Substitutions in a nanobody against a Pseudomonas RICIN domain-containing protein

The target is a RICIN domain-containing protein from Pseudomonas, possibly a single domain of it: MNKSTDTPKPATTDQTPETLSSLAEIKTDIIVKIIPTAGLQFYLYAFESPSYQINITNNSNPPPRSLWTVHRQEDESGYYYIQSYPDSHLYMTYVESVNDVVLRAYSGNDYQKWLILTANGGEYYICTIAQARKYLSARLPLVDGTKIFTFSYAPDVYAQRFAVVVV

The starting nanobody, numbered sequentially rather than by an antibody scheme, is: QVQLVETGGGLVQPGGSLRLSCTASGFTSRLFSSNWVRQAPGKGLEWLSSIWPLVDYTLYADSVKGRFTISRDNAKNTLYLQMNSLQPDDTAVYFCAKAKPGVGGIKYVYWGQGTQVTVSS

Backbone model:
């Protein structure tokens, strides 16, 4: 008689993206700070025109584009748009050719659609849905001005976990 | 019910200045920007400037940058547009509007009735 092979669920290993089964319970139409949990003193901000590049900073006097409006695409898809608060017509956008992330005007394509996936204890992955799944990432160690980019799942190499804090 | 009322329009000579005011009644959430928009005779709406309640940040159309200044007085619930170096091409009805983010753009939800600005010799 062959013994049942109950493999432990991957839920005991919290670093694998395949164990994420539910979308975050982030409310829509909220204004947030986005904070890499590897360095809680930092928060995401965007440069002004023309680059619209997204970096972190620990400046005690926040730059204007350091707040974000999060919109769930209502009820059909479970993904979000992430917009600059002071420039509400600008959307966090995946640039596939270079694995970059910038603000751009609305395009209607999947490069501006994001999954916000529960990691652990109020932490989130923020992931692309276009092409392959890529994760918002920052290179360690975190410093003022560290650039945000996208990369495959690698939370032991890059800062890929974020707090999404309602303001 | 949100209501917006513009004042301060009038006739001014080229090179002159005017300050427009927009007094708001009622409540809007912090998602709403406050905006100035104008419509010249026979033309469409032209966005001019925006300001946001949670940040000290203003945005201007290139056509007015350096000449127009948006500001607000939160105690009076009033939005201002200081217009300097006015030219005949600035002749228009000027509206204040409150807008929020929408899918694919900005949604103007509340509008004032407008105030006429005429720049001529």

All structures and outcomes here are computed predictions, and none has been tested experimentally.

Y57→F in the binder likely gives better binding than the starting design. In CDR2, the tyrosine lies against target loop residues P64, P86 and D87 and hydrogen bonds to R65 and D87. Phenylalanine gives up the hydrogen bonds but keeps the packing, which suggests that the ring matters more than the hydroxyl beside these prolines. This mutant becomes the working design.

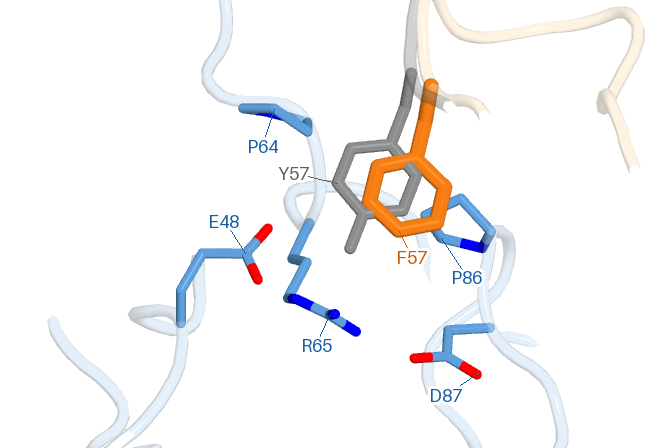
Y57→F near target P64, R65, P86 and D87, with the old side chain gray, the new one orange and target residues blue. These views use one predicted model apiece and draw its polar contacts as dashes; the text goes by what most predictions agree on, which may be fewer bonds.

Against the target, the R30→N + L54→H + F57→I + G104→D mutant is predicted to perform far worse than the working design. It cannot be placed reliably, so its contacts are unknown. Binder L54 had rested on target I31, L67 and Y85, a nonpolar patch that histidine may suit poorly, but any of the substitutions could be responsible.

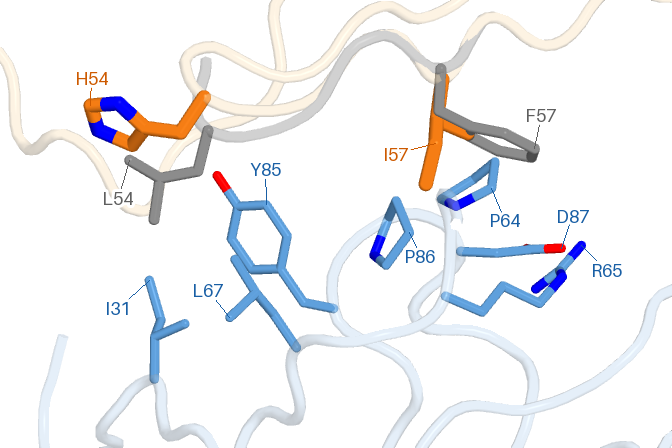
F57→I and L54→H, overlaid on the earlier pose, near target I31, P64, L67, Y85 and P86.

W52→M + L54→M + V55→F + G104→R yields a much worse predicted binder, with no dependable binding geometry. In the working design, binder W52, L54 and V55 all meet target Y85, and W52 also hydrogen bonds to its backbone. Reshaping this CDR2 cluster plausibly spoils the fit, although the arginine in CDR3 may also contribute.

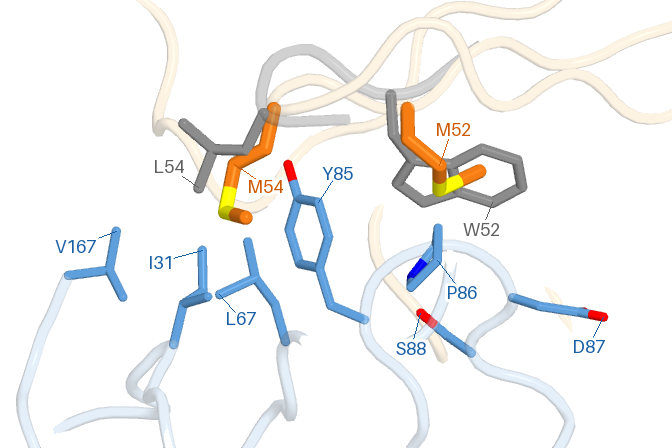
W52→M and L54→M, overlaid on the earlier pose, near target I31, L67, Y85 and P86.

The predicted change in binding for F57→W is a large decrease. The phenylalanine had fitted against target P64, P86 and D87, whereas the tryptophan mutant finds no convincing position on the target. Since both phenylalanine and tyrosine are accommodated, the larger fused ring is probably a poor shape for this site.

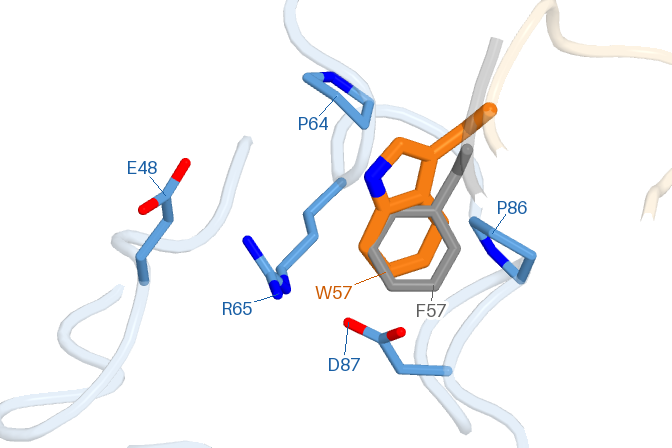
F57→W near target P64, R65, P86 and D87.

The expected effect of W52→V + L54→D + P101→Q + G104→F is to weaken binding greatly. The substitutions remove the binder's indole from target Y85, P86 and D87, put a charge where leucine met nonpolar side chains, and alter CDR3 next to target S88 and Y91. The resulting complex is too uncertain to show which change matters most.

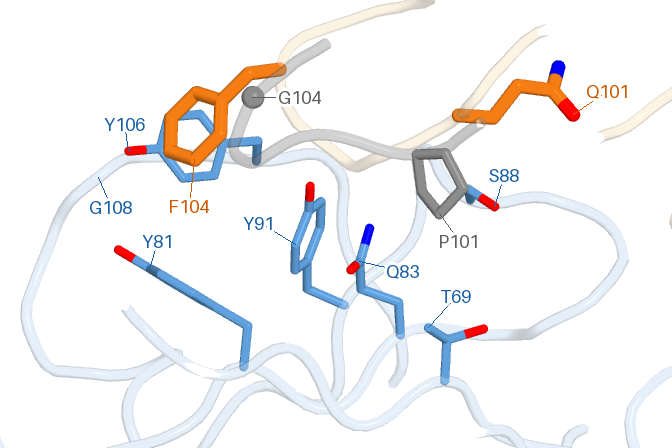
P101→Q and G104→F, overlaid on the earlier pose, near target Q83, S88, Y91 and Y106.

L31→Q in CDR1 likely makes a far poorer binder than the working design. The leucine sits against target D29 and I31, and with glutamine no reliable arrangement emerges. The two side chains are of broadly similar size, so the loss probably reflects a polar amide replacing hydrocarbon next to the target's isoleucine.

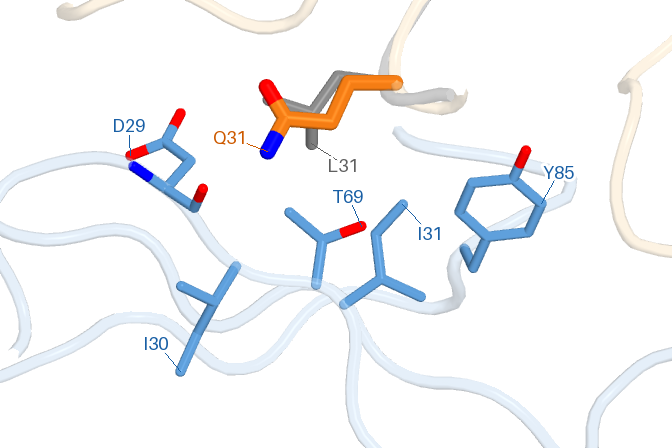
L31→Q, overlaid on the earlier pose, near target D29 and I31.

Against the target, the G102→L mutant is predicted to perform better than the working design. This CDR3 position makes a backbone hydrogen bond to target Y91 both before and after, and the leucine adds no steady packing, so its contacts do not explain the gain. It may help by limiting the flexibility that glycine gives the loop. The substitution is carried forward.

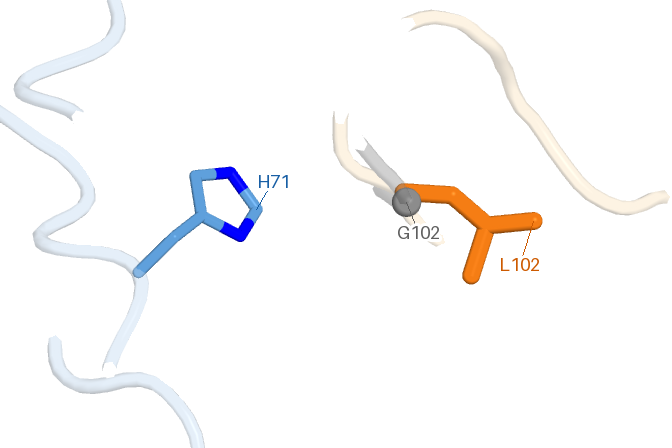
G102→L near target H71.

L31→I + W52→Y + L102→Y + V103→L gives a much worse binder in the prediction, and its placement is unresolved. Binder V103 had lain against target H71, Y81 and Y106, while binder L31 and W52 held the CDR1 and CDR2 sites. Most of these exchanges are conservative, which hints that shape matters as well as chemical class, though none is isolated.

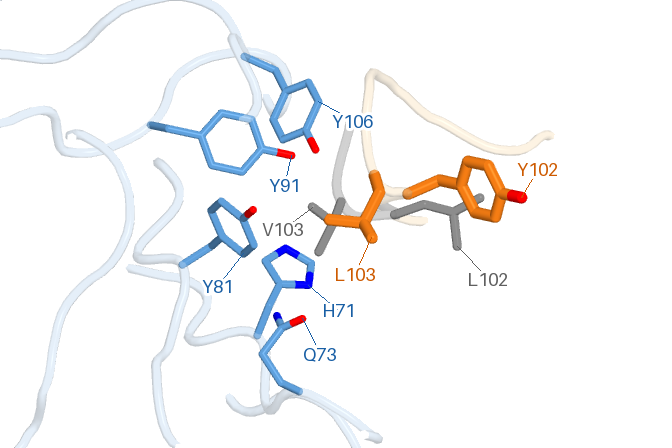
V103→L and L102→Y, overlaid on the earlier pose, near target H71, Y81, Y91 and Y106.

For L54→G, the computed change in binding is a steep decrease. The leucine covers target I31, L67 and Y85 while its backbone hydrogen bonds to Y85, and the mutant has no well-defined bound position. Glycine could still offer that backbone bond, so lost hydrophobic packing, perhaps with a looser CDR2, is the likely cause.

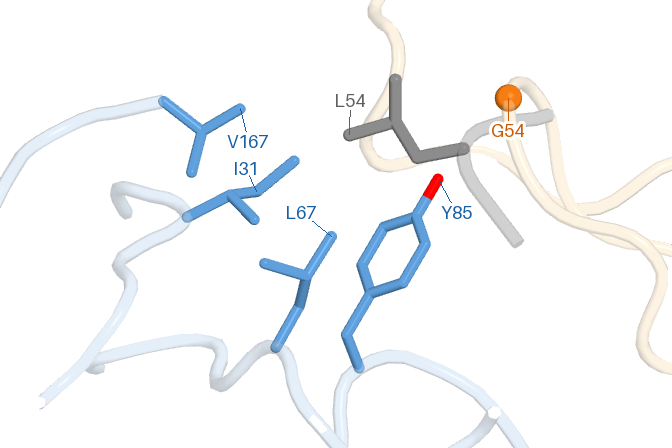
L54→G, overlaid on the earlier pose, near target I31, L67 and Y85.

R30→N + F32→Y + F57→Y + P101→Q is expected to weaken binding. Binder N30 keeps the backbone hydrogen bond to target Y85, and position 32 still makes no steady contact. Binder Y57 regains hydrogen bonds to target R65 and D87 but leaves P64, and residue 101 moves from target H71 to Q83 and S88. The nanobody shifts, losing its W52 hydrogen bond to the target Y85 backbone and its V55 contact with target P64. The restored polar contacts apparently do not compensate.

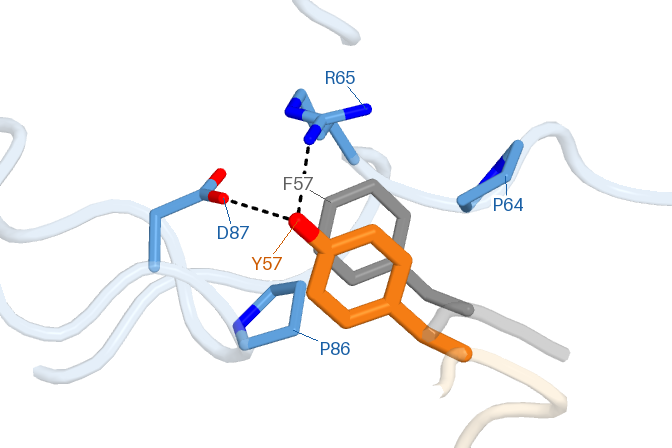
F57→Y near target P64, R65, P86 and D87.

W52→Y + L54→K + L59→N + P101→D in the binder likely makes binding far poorer. Charged or polar groups replace binder L54 on the hydrophobic patch, L59 beside target D87 and P101 beside target H71. Shielding such groups from water is costly, which may account for the result, but there is no trustworthy geometry from which to read new contacts.

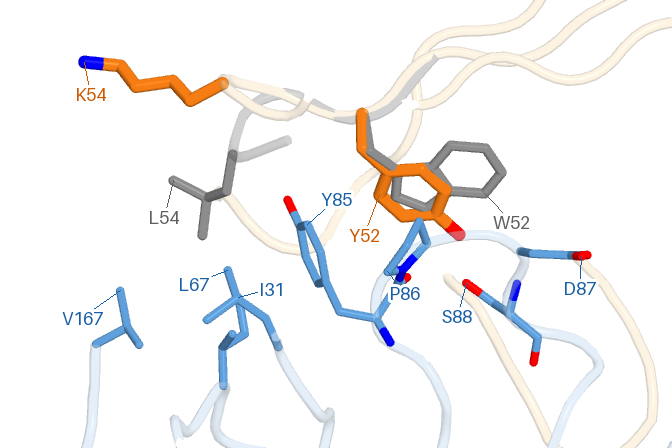
W52→Y and L54→K, overlaid on the earlier pose, near target I31, L67, Y85 and D87.

The R30→W + L31→H + L54→A + V103→E mutant is modelled as performing far worse against the target, with no clear mode of binding. It loses both leucines that touch target I31 and brings a carboxylate to the position facing target H71, Y81 and Y106. Reduced nonpolar contact across the CDRs is a reasonable explanation.

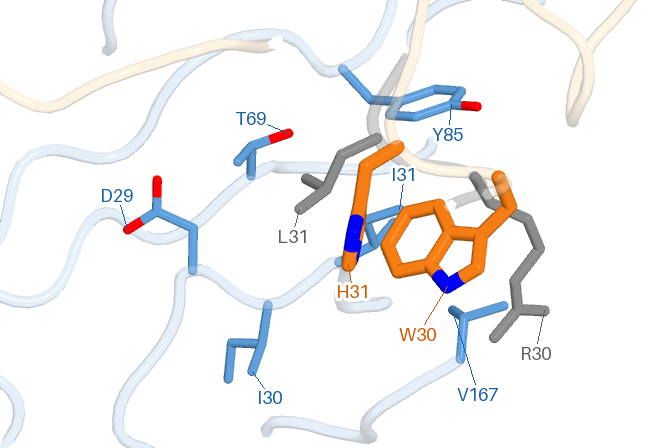
L31→H and R30→W, overlaid on the earlier pose, near target D29, I31, Y85 and V167.

G104→Q produces a much worse predicted binder. The glycine's backbone hydrogen bond to target Y91 disappears, and the glutamine leans on target Y106 instead. Binder V103 picks up a backbone bond to Y91, while binder V55 loses touch with target P64. The new contacts seem a poor exchange, and glycine may permit a local backbone shape that a side chain disturbs.

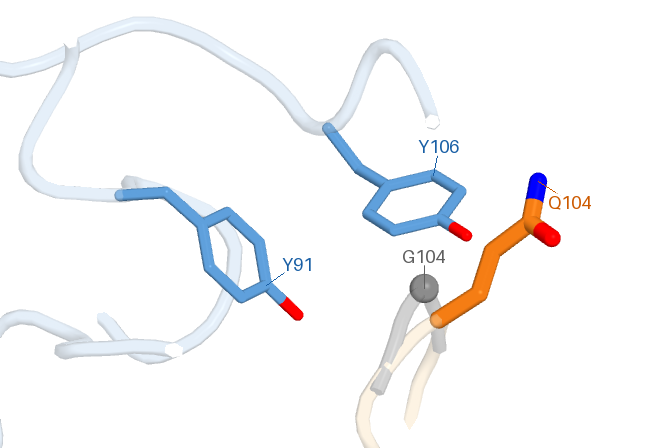
G104→Q near target Y91 and Y106.

The predicted change in binding for L31→N + V55→F + F57→L + P101→L is a large decrease. No credible complex is obtained. Binder V55 and F57 had shared the surface around target P64 and P86, and both change shape here. Asparagine at binder position 31 also echoes the unfavorable glutamine, although its share of the loss cannot be separated.

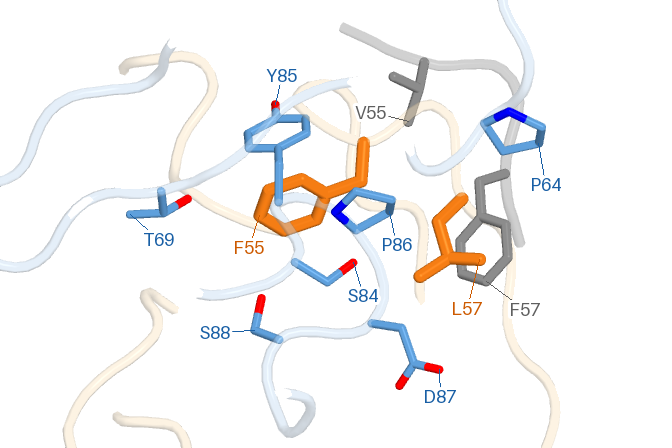
V55→F and F57→L, overlaid on the earlier pose, near target P64, Y85, P86 and D87.

The computed effect of L31→Y is to weaken binding sharply. Tyrosine still reaches target I31 but loses the leucine's contact with target D29. Taken with the glutamine result, this suggests that the site prefers a compact aliphatic side chain, for which a long aromatic ring is a poor replacement.

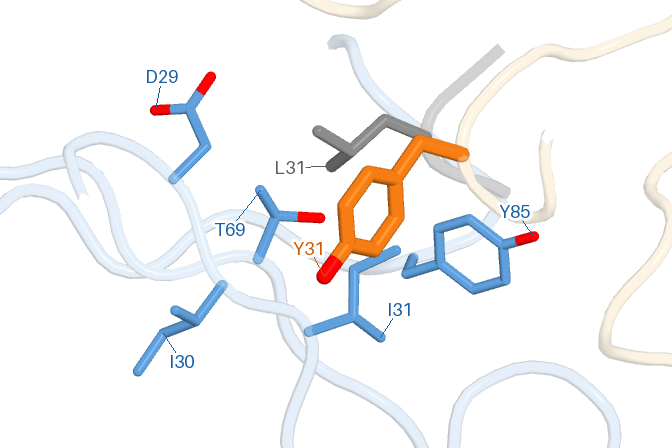
L31→Y near target D29 and I31.

R30→N + F32→L + G105→R + I106→V likely makes a better binder than the working design. Binder N30 retains the backbone hydrogen bond to target Y85. Binder L32 and R105 make no lasting contact, V106 only grazes target S88, and P101 no longer packs against target H71. These contacts do not explain the gain, which may come from the conformation of CDR1 or CDR3. The substitutions are carried forward together, and none can be credited alone.

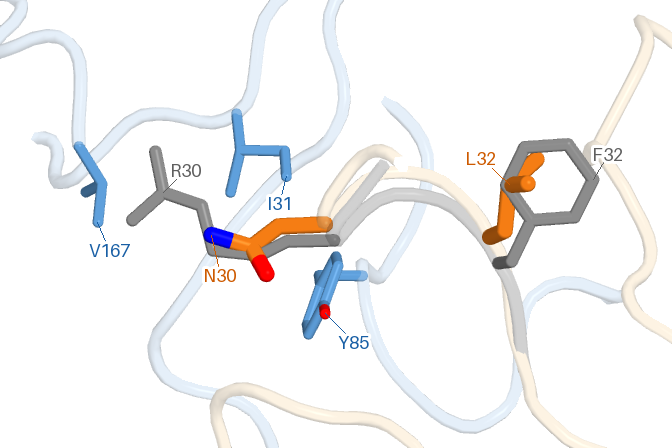
R30→N and F32→L near target I31, Y85 and V167.

Against the target, the P101→Q mutant is predicted to perform worse than the working design. The proline only brushes target D29, H71, Q83 and S88, whereas glutamine both packs against S88 and hydrogen bonds to it. Binder W52 and L59, however, lose their packing with target D87. A local gain in CDR3 thus appears to cost fit in CDR2, perhaps because proline helps hold the loop in shape.

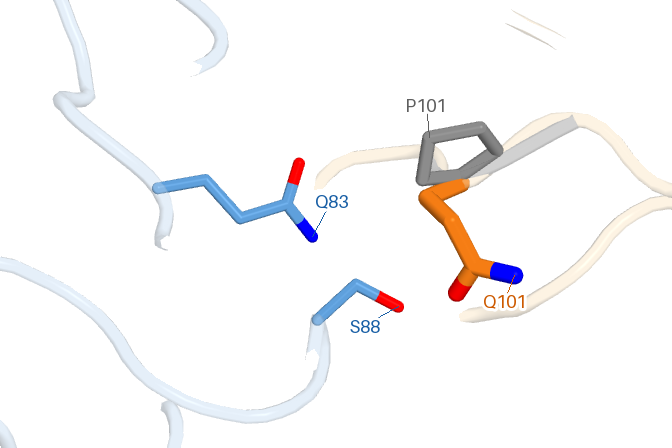
P101→Q near target Q83 and S88.

The best design overall carries R30→N + F32→L + Y57→F + G102→L + G105→R + I106→V. It is predicted to bind far better than the starting nanobody, with moderate confidence in the modelled interface. Its sequence is: QVQLVETGGGLVQPGGSLRLSCTASGFTSNLLSSNWVRQAPGKGLEWLSSIWPLVDFTLYADSVKGRFTISRDNAKNTLYLQMNSLQPDDTAVYFCAKAKPLVGRVKYVYWGQGTQVTVSS

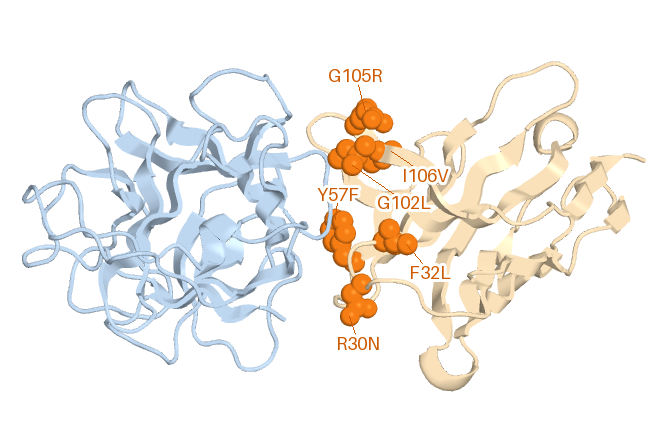
The whole final complex, with the target pale blue, the binder pale orange and side chains that differ from the start as orange spheres.

The predictions favor a binder that covers the target's Y85, P86 and D87 loop and its surroundings with closely fitting nonpolar side chains. CDR2 supplies most of them: W52 packs along that loop and hydrogen bonds to its backbone, L54 covers target I31, L67 and Y85, and V55 and L59 add neighboring contacts. At binder position 57, phenylalanine is preferred to tyrosine and strongly to tryptophan. In CDR1, the predictions favor leucine at position 31, while position 30 bonds to target Y85 through its backbone. In CDR3, they favor proline at 101, leucine at 102 and glycine at 104, with the backbones of the last two bonding to target Y91 and with V103 resting on target H71, Y81 and Y106. The case for binder W52, V55, L59 and V103 is less direct, since they change only in combinations.

The predictions disfavor a polar or bulky residue at binder position 31, removal of the side chain at 54, a larger ring at 57 and replacement of the glycine at 104. They also argue against adding side-chain hydrogen bonds at the expense of existing packing.